# Designing a minibinder against a bacterial glutaredoxin

Target glutaredoxin: MGTQKSKQENNIKIDIYTTSSCPYCDRAKMLLKNKKAPFNELNAEDVDIRGEMVQRSGGKKSVPQIFINDEHIGGCDDLYALDREGKLDQKLGLN

Starting binder: SDEPLIREVVEFLERRYPDKEISREEVREYIRDLRDDGKSRDQVLEVVRANPGFVVEMVMKPAQ

Every structure and outcome here is a computed prediction, with no measured affinity behind it.

## 1. What does L34Q do to the starting binder?

It ranks far worse, so the starting design remains the template, the best so far. Leucine in binder helix 2 rests against target S62, which glutamine only grazes. Binder Y30 also loses S62, and binder K39 its salt bridge to target D77, suggesting that the nonpolar leucine helps seat this region.

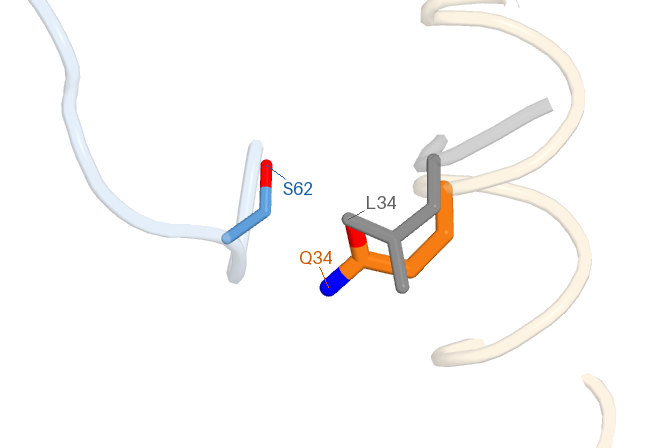
L34Q beside target S62, with the old side chain gray, the new one orange and the target blue. Throughout, dashed lines are the polar contacts of just the one model drawn; only those that persist from model to model count as bonds in the text.

## 2. How do K39Y and E46V fare together?

The pair ranks worse and is dropped. Tyrosine in the binder's loop still lies against target Y24 but cannot replace lysine's salt bridge to target D77. Valine in helix 3 gives up the hydrogen bond to Y24. Lost polar pairings may explain the decline, though salt bridges also shift elsewhere.

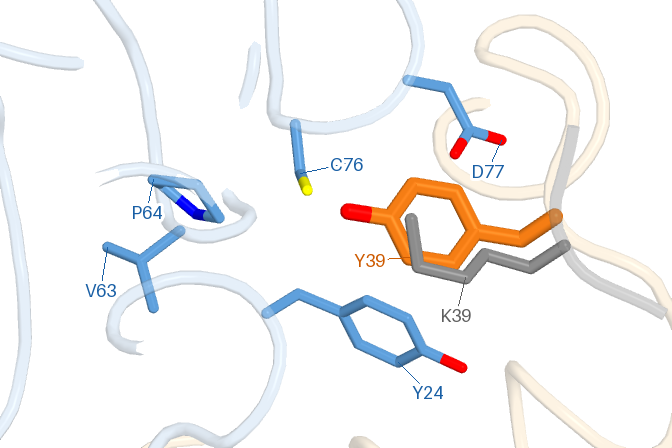
K39Y near target Y24, C76 and D77.

## 3. What happens with E46N and F54W?

The design ranks far worse, and the template stays. Binder E46 hydrogen-bonds to target Y24, while F54 in helix 4 nestles against target T19, A44 and V63. Tryptophan may be too bulky, but the variant has no reliable placement to confirm this.

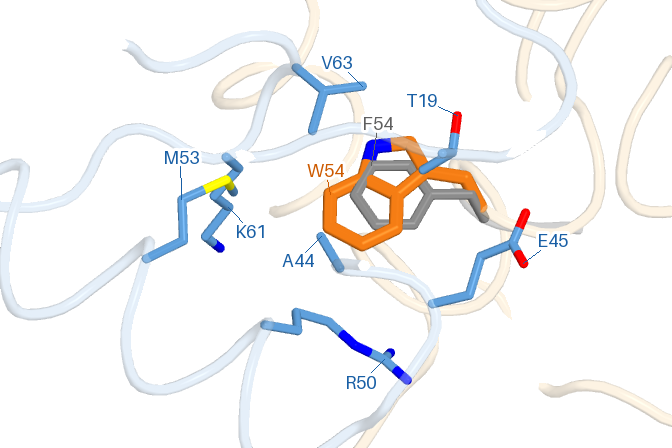
F54W among target T19, A44 and V63.

## 4. Where do E14Q, Q43E, N51D and V56A lead?

This combination ranks better and becomes the template. Binder positions 14 and 56 make no lasting target contact, before or after. Binder E43 stays against target Y24 but loses glutamine's hydrogen bond. The loop's D51 keeps target T19 and S21, while its hydrogen bond to target E45 gives way to neighboring like charges. These contacts do not explain the gain.

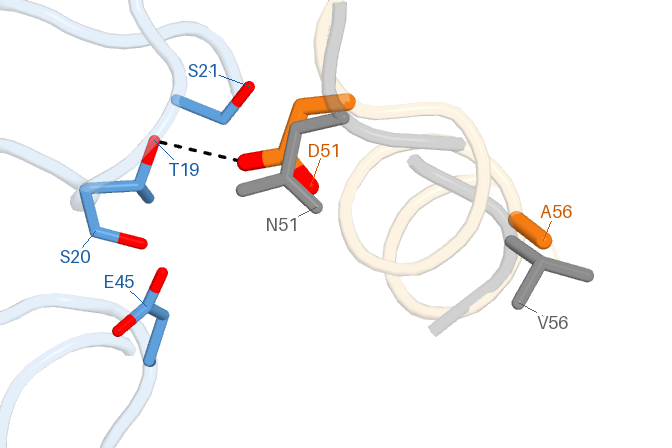
N51D and V56A, with target T19, S21 and E45.

## 5. What about V47L and D51E?

They rank far worse and are discarded. In the template, binder V47 touches target Y24, and binder D51 hydrogen-bonds to target T19. Both replacements preserve the chemistry but lengthen the side chain, so crowding is plausible, although the new complex is too uncertain to interpret.

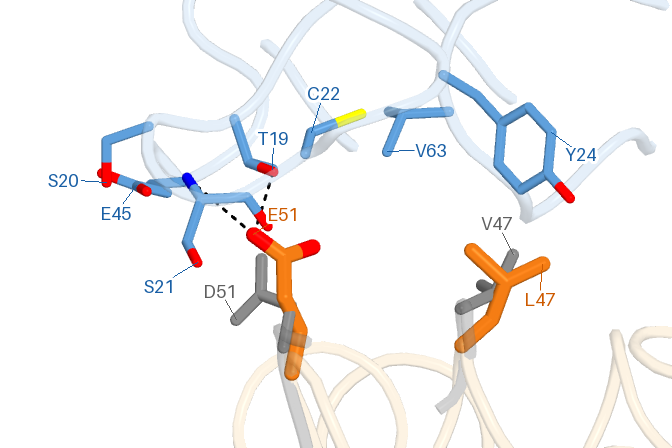
D51E and V47L near target T19, S21 and Y24.

## 6. How do I31V and P52A compare with the template?

The result ranks better, and both carry forward. Neither position, in binder helices 2 and 4, steadily touches the target in either design. Any benefit may come through the binder's own fold, and this step cannot separate the two replacements.

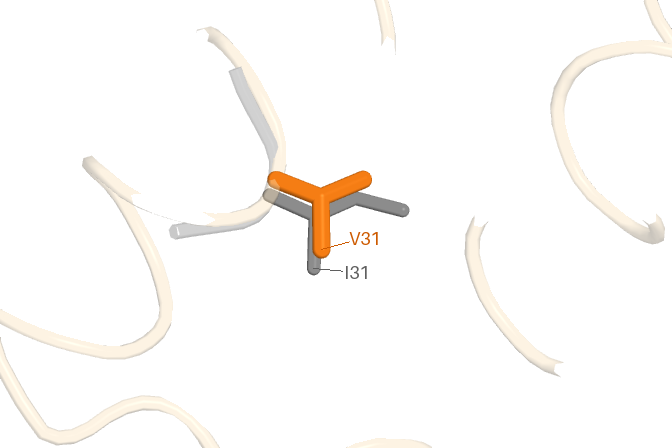
I31V, with no target residue close enough to draw.

## 7. What does D37E change?

It ranks better and joins the template. Aspartate in binder helix 2 lies against target D77; the longer glutamate also reaches target G75. Both sit near the target's acidic D77 and D78, so extra length may let the charge settle more comfortably.

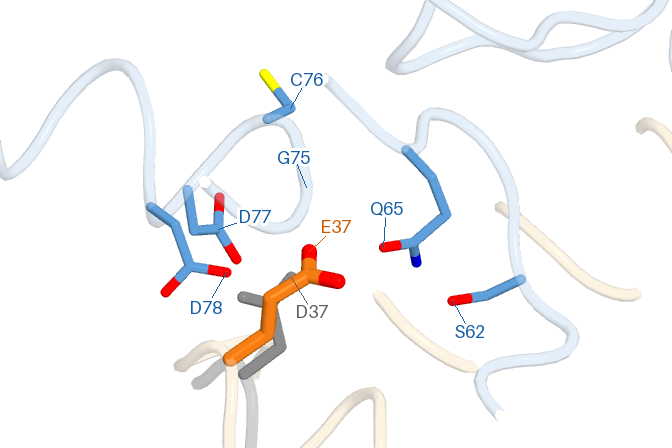
D37E beside target G75, D77 and D78.

## 8. What follows from E37P and G38L?

The variant ranks far worse, and neither is kept. Proline retains target D77 but loses G75, while leucine loses glycine's faint touch on D77. Backbone strain is a possible cause: proline disrupts helices, and glycine permits loop shapes that leucine resists.

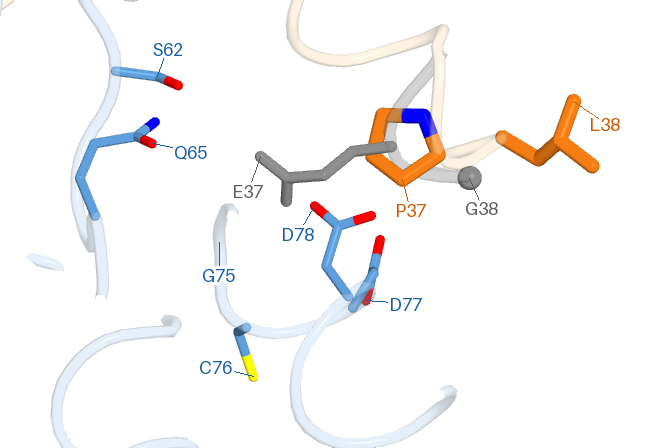
E37P and G38L near target G75 and D77.

## 9. How does E37A fare?

It ranks about the same, so the template keeps E37. Alanine loses target G75 and merely brushes D77 and D78, but also removes the like charge. These effects may cancel, or step 7 may have owed more to removing aspartate than to adding glutamate.

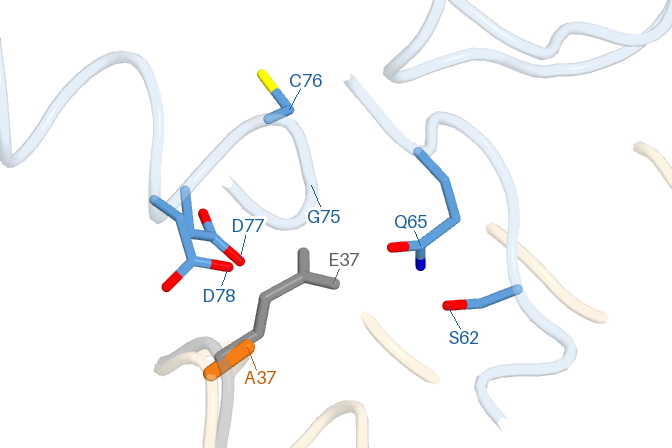
E37A beside target G75, D77 and D78.

## 10. What comes of E37R, G38A, F54I and E57D?

Together they rank far worse, leaving the template unchanged. Arginine might seem suited to the target's acidic patch, but this step also alters the binder's loop glycine, its F54 packing and E57, which pairs with target R50. No trustworthy complex emerges to single out a cause.

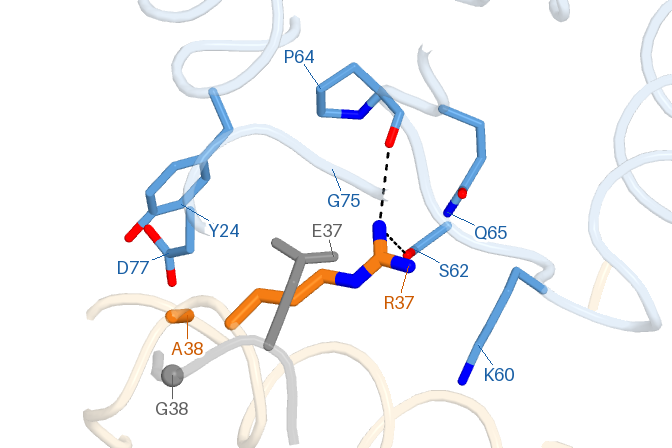
E37R and G38A near target S62, G75 and D77.

## 11. What is the effect of E26L, V47I, A50W and E57Y?

This set ranks far worse and is dropped. It removes the acids that pair with target K61 and R50, and enlarges the helix 3 residues facing target P23 and Y24. Lost attraction or crowding could contribute, but the binder's position is unresolved.

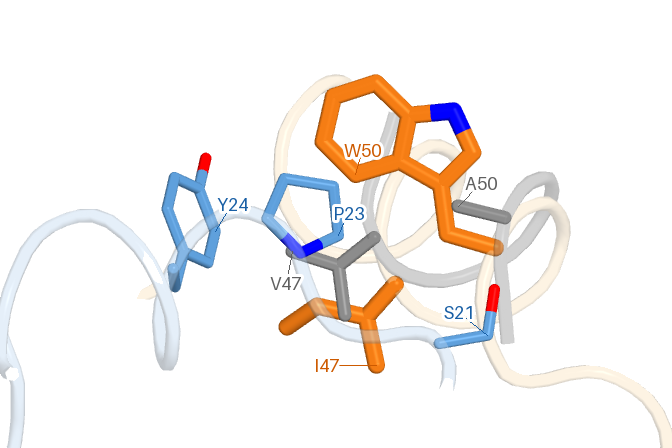
A50W and V47I beside target S21, P23 and Y24.

## 12. How do K39R, R49L, F54Y and E57D perform?

They rank far worse, so the template stands. Binder R39 and D57 preserve the salt bridges to target D77 and R50, and position 49 stays off the interface. The new arginine hydrogen-bonds to target Y24 but approaches the like charge of target R27, while binder E43 loses Y24. Binder Y54 gains a hydrogen bond to the target's K61 backbone but loses packing against R50. These mixed changes offer no clear explanation.

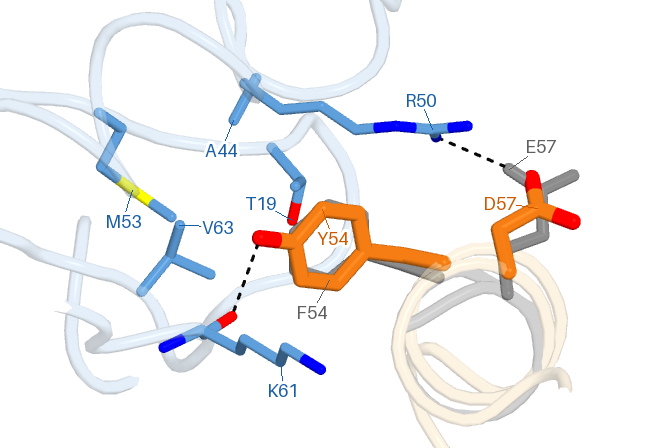
F54Y and E57D with target T19, R50 and K61.

## 13. What happens with E43Y and D51Y?

The pair ranks far worse and is set aside. Large rings replace the binder acids that touch target Y24 and hydrogen-bond to target T19. With no dependable model of the complex, a poor fit at position 51 is only an inference.

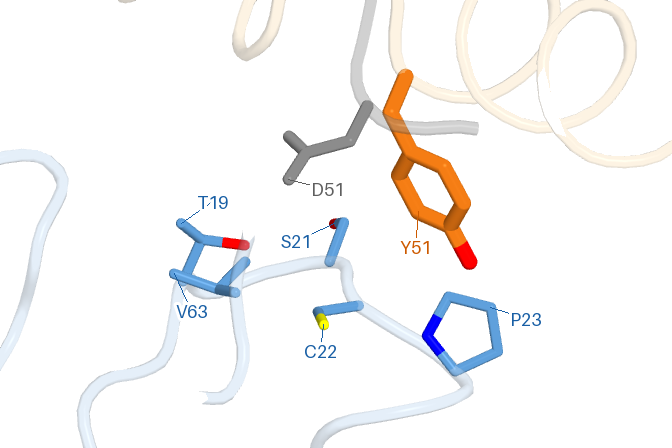
D51Y near target T19, S21 and P23.

## 14. Where do E46I and F54Q leave the design?

It ranks far worse, and neither carries forward. Isoleucine abandons the hydrogen bond and packing with target Y24. Glutamine touches target T19 and E45 but loses A44, R50 and V63, and binder E57 loses its salt bridge. New hydrogen bonds from binder E37 to the target backbone apparently cannot compensate.

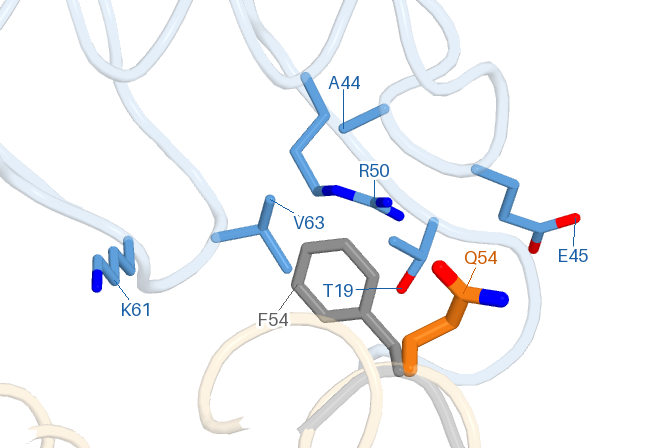
F54Q among target T19, A44, E45 and V63.

## 15. What does D51I do alone?

This replacement ranks far worse, so D51 stays. Aspartate lies against target S21 and hydrogen-bonds to target T19, a bond isoleucine's branched, nonpolar side chain cannot make. The variant cannot be placed reliably, but a need for a short polar residue would also fit steps 5 and 13.

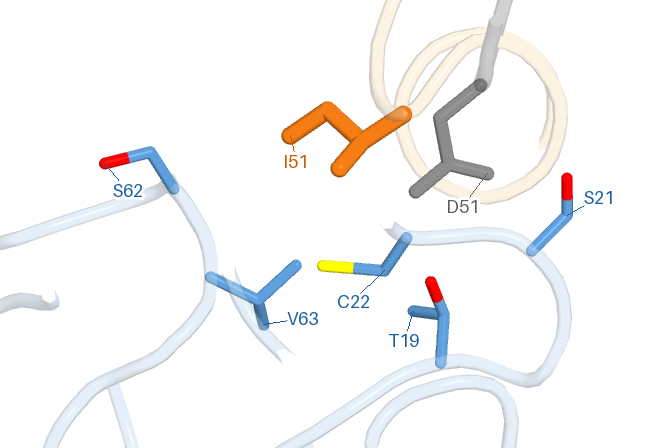
D51I near target T19 and S21.

## 16. What about E3D, E37D, D42E and K61V in the binder?

The design ranks far worse, and the template holds. Binder positions 3, 42 and 61 have no stable target contact either way. Aspartate at 37 loses the packing against target G75 and D77 while remaining near D78's like charge. That agrees with step 7, though the other replacements may contribute.

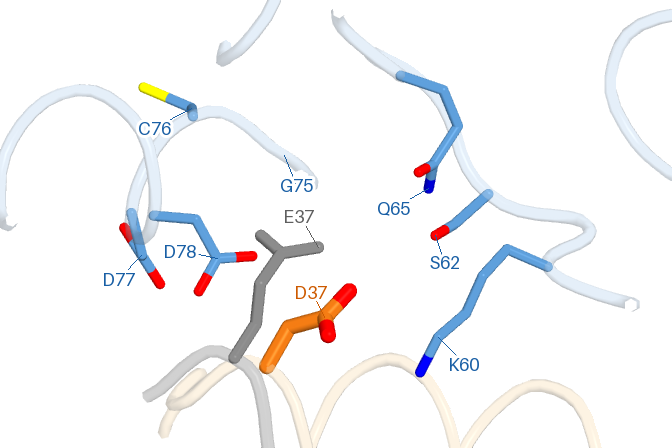
E37D beside target G75, D77 and D78.

## What does this target want from a binder?

The best design carries E14Q, I31V, D37E, Q43E, N51D, P52A and V56A, and ranks far better than the start, with a confidently predicted interface.

Its sequence: SDEPLIREVVEFLQRRYPDKEISREEVREYVRDLRDEGKSRDEVLEVVRADAGFVAEMVMKPAQ

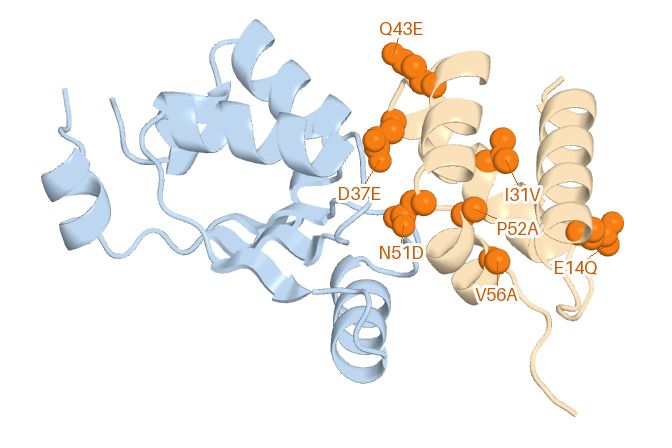
The final complex, with the target pale blue, the binder pale orange and changed side chains as orange spheres.

The predictions favor a short polar residue at binder position 51 to meet target T19 and S21, and leucine at 34 against target S62; single replacements support both. They also favor phenylalanine at 54 against target T19, A44, R50 and V63, although it is only ever replaced alongside other residues. Binder K39, E43, E46 and V47 surround target Y24, with the small A50 against target P23. Binder Y30 and M58, never varied, add packing around target K61.

Complementary charges complete the modelled interface: binder E26, D33, E57 and K39 pair with target K61, K60, R50 and D77, respectively. At binder position 37, glutamate or alanine is preferred to aspartate.

The predictions disfavor glutamine at 34, larger residues at 51, and combinations that remove salt bridges or replace binder G38, E46, V47 or F54. Extra hydrogen bonds alone do not ensure that a design ranks better.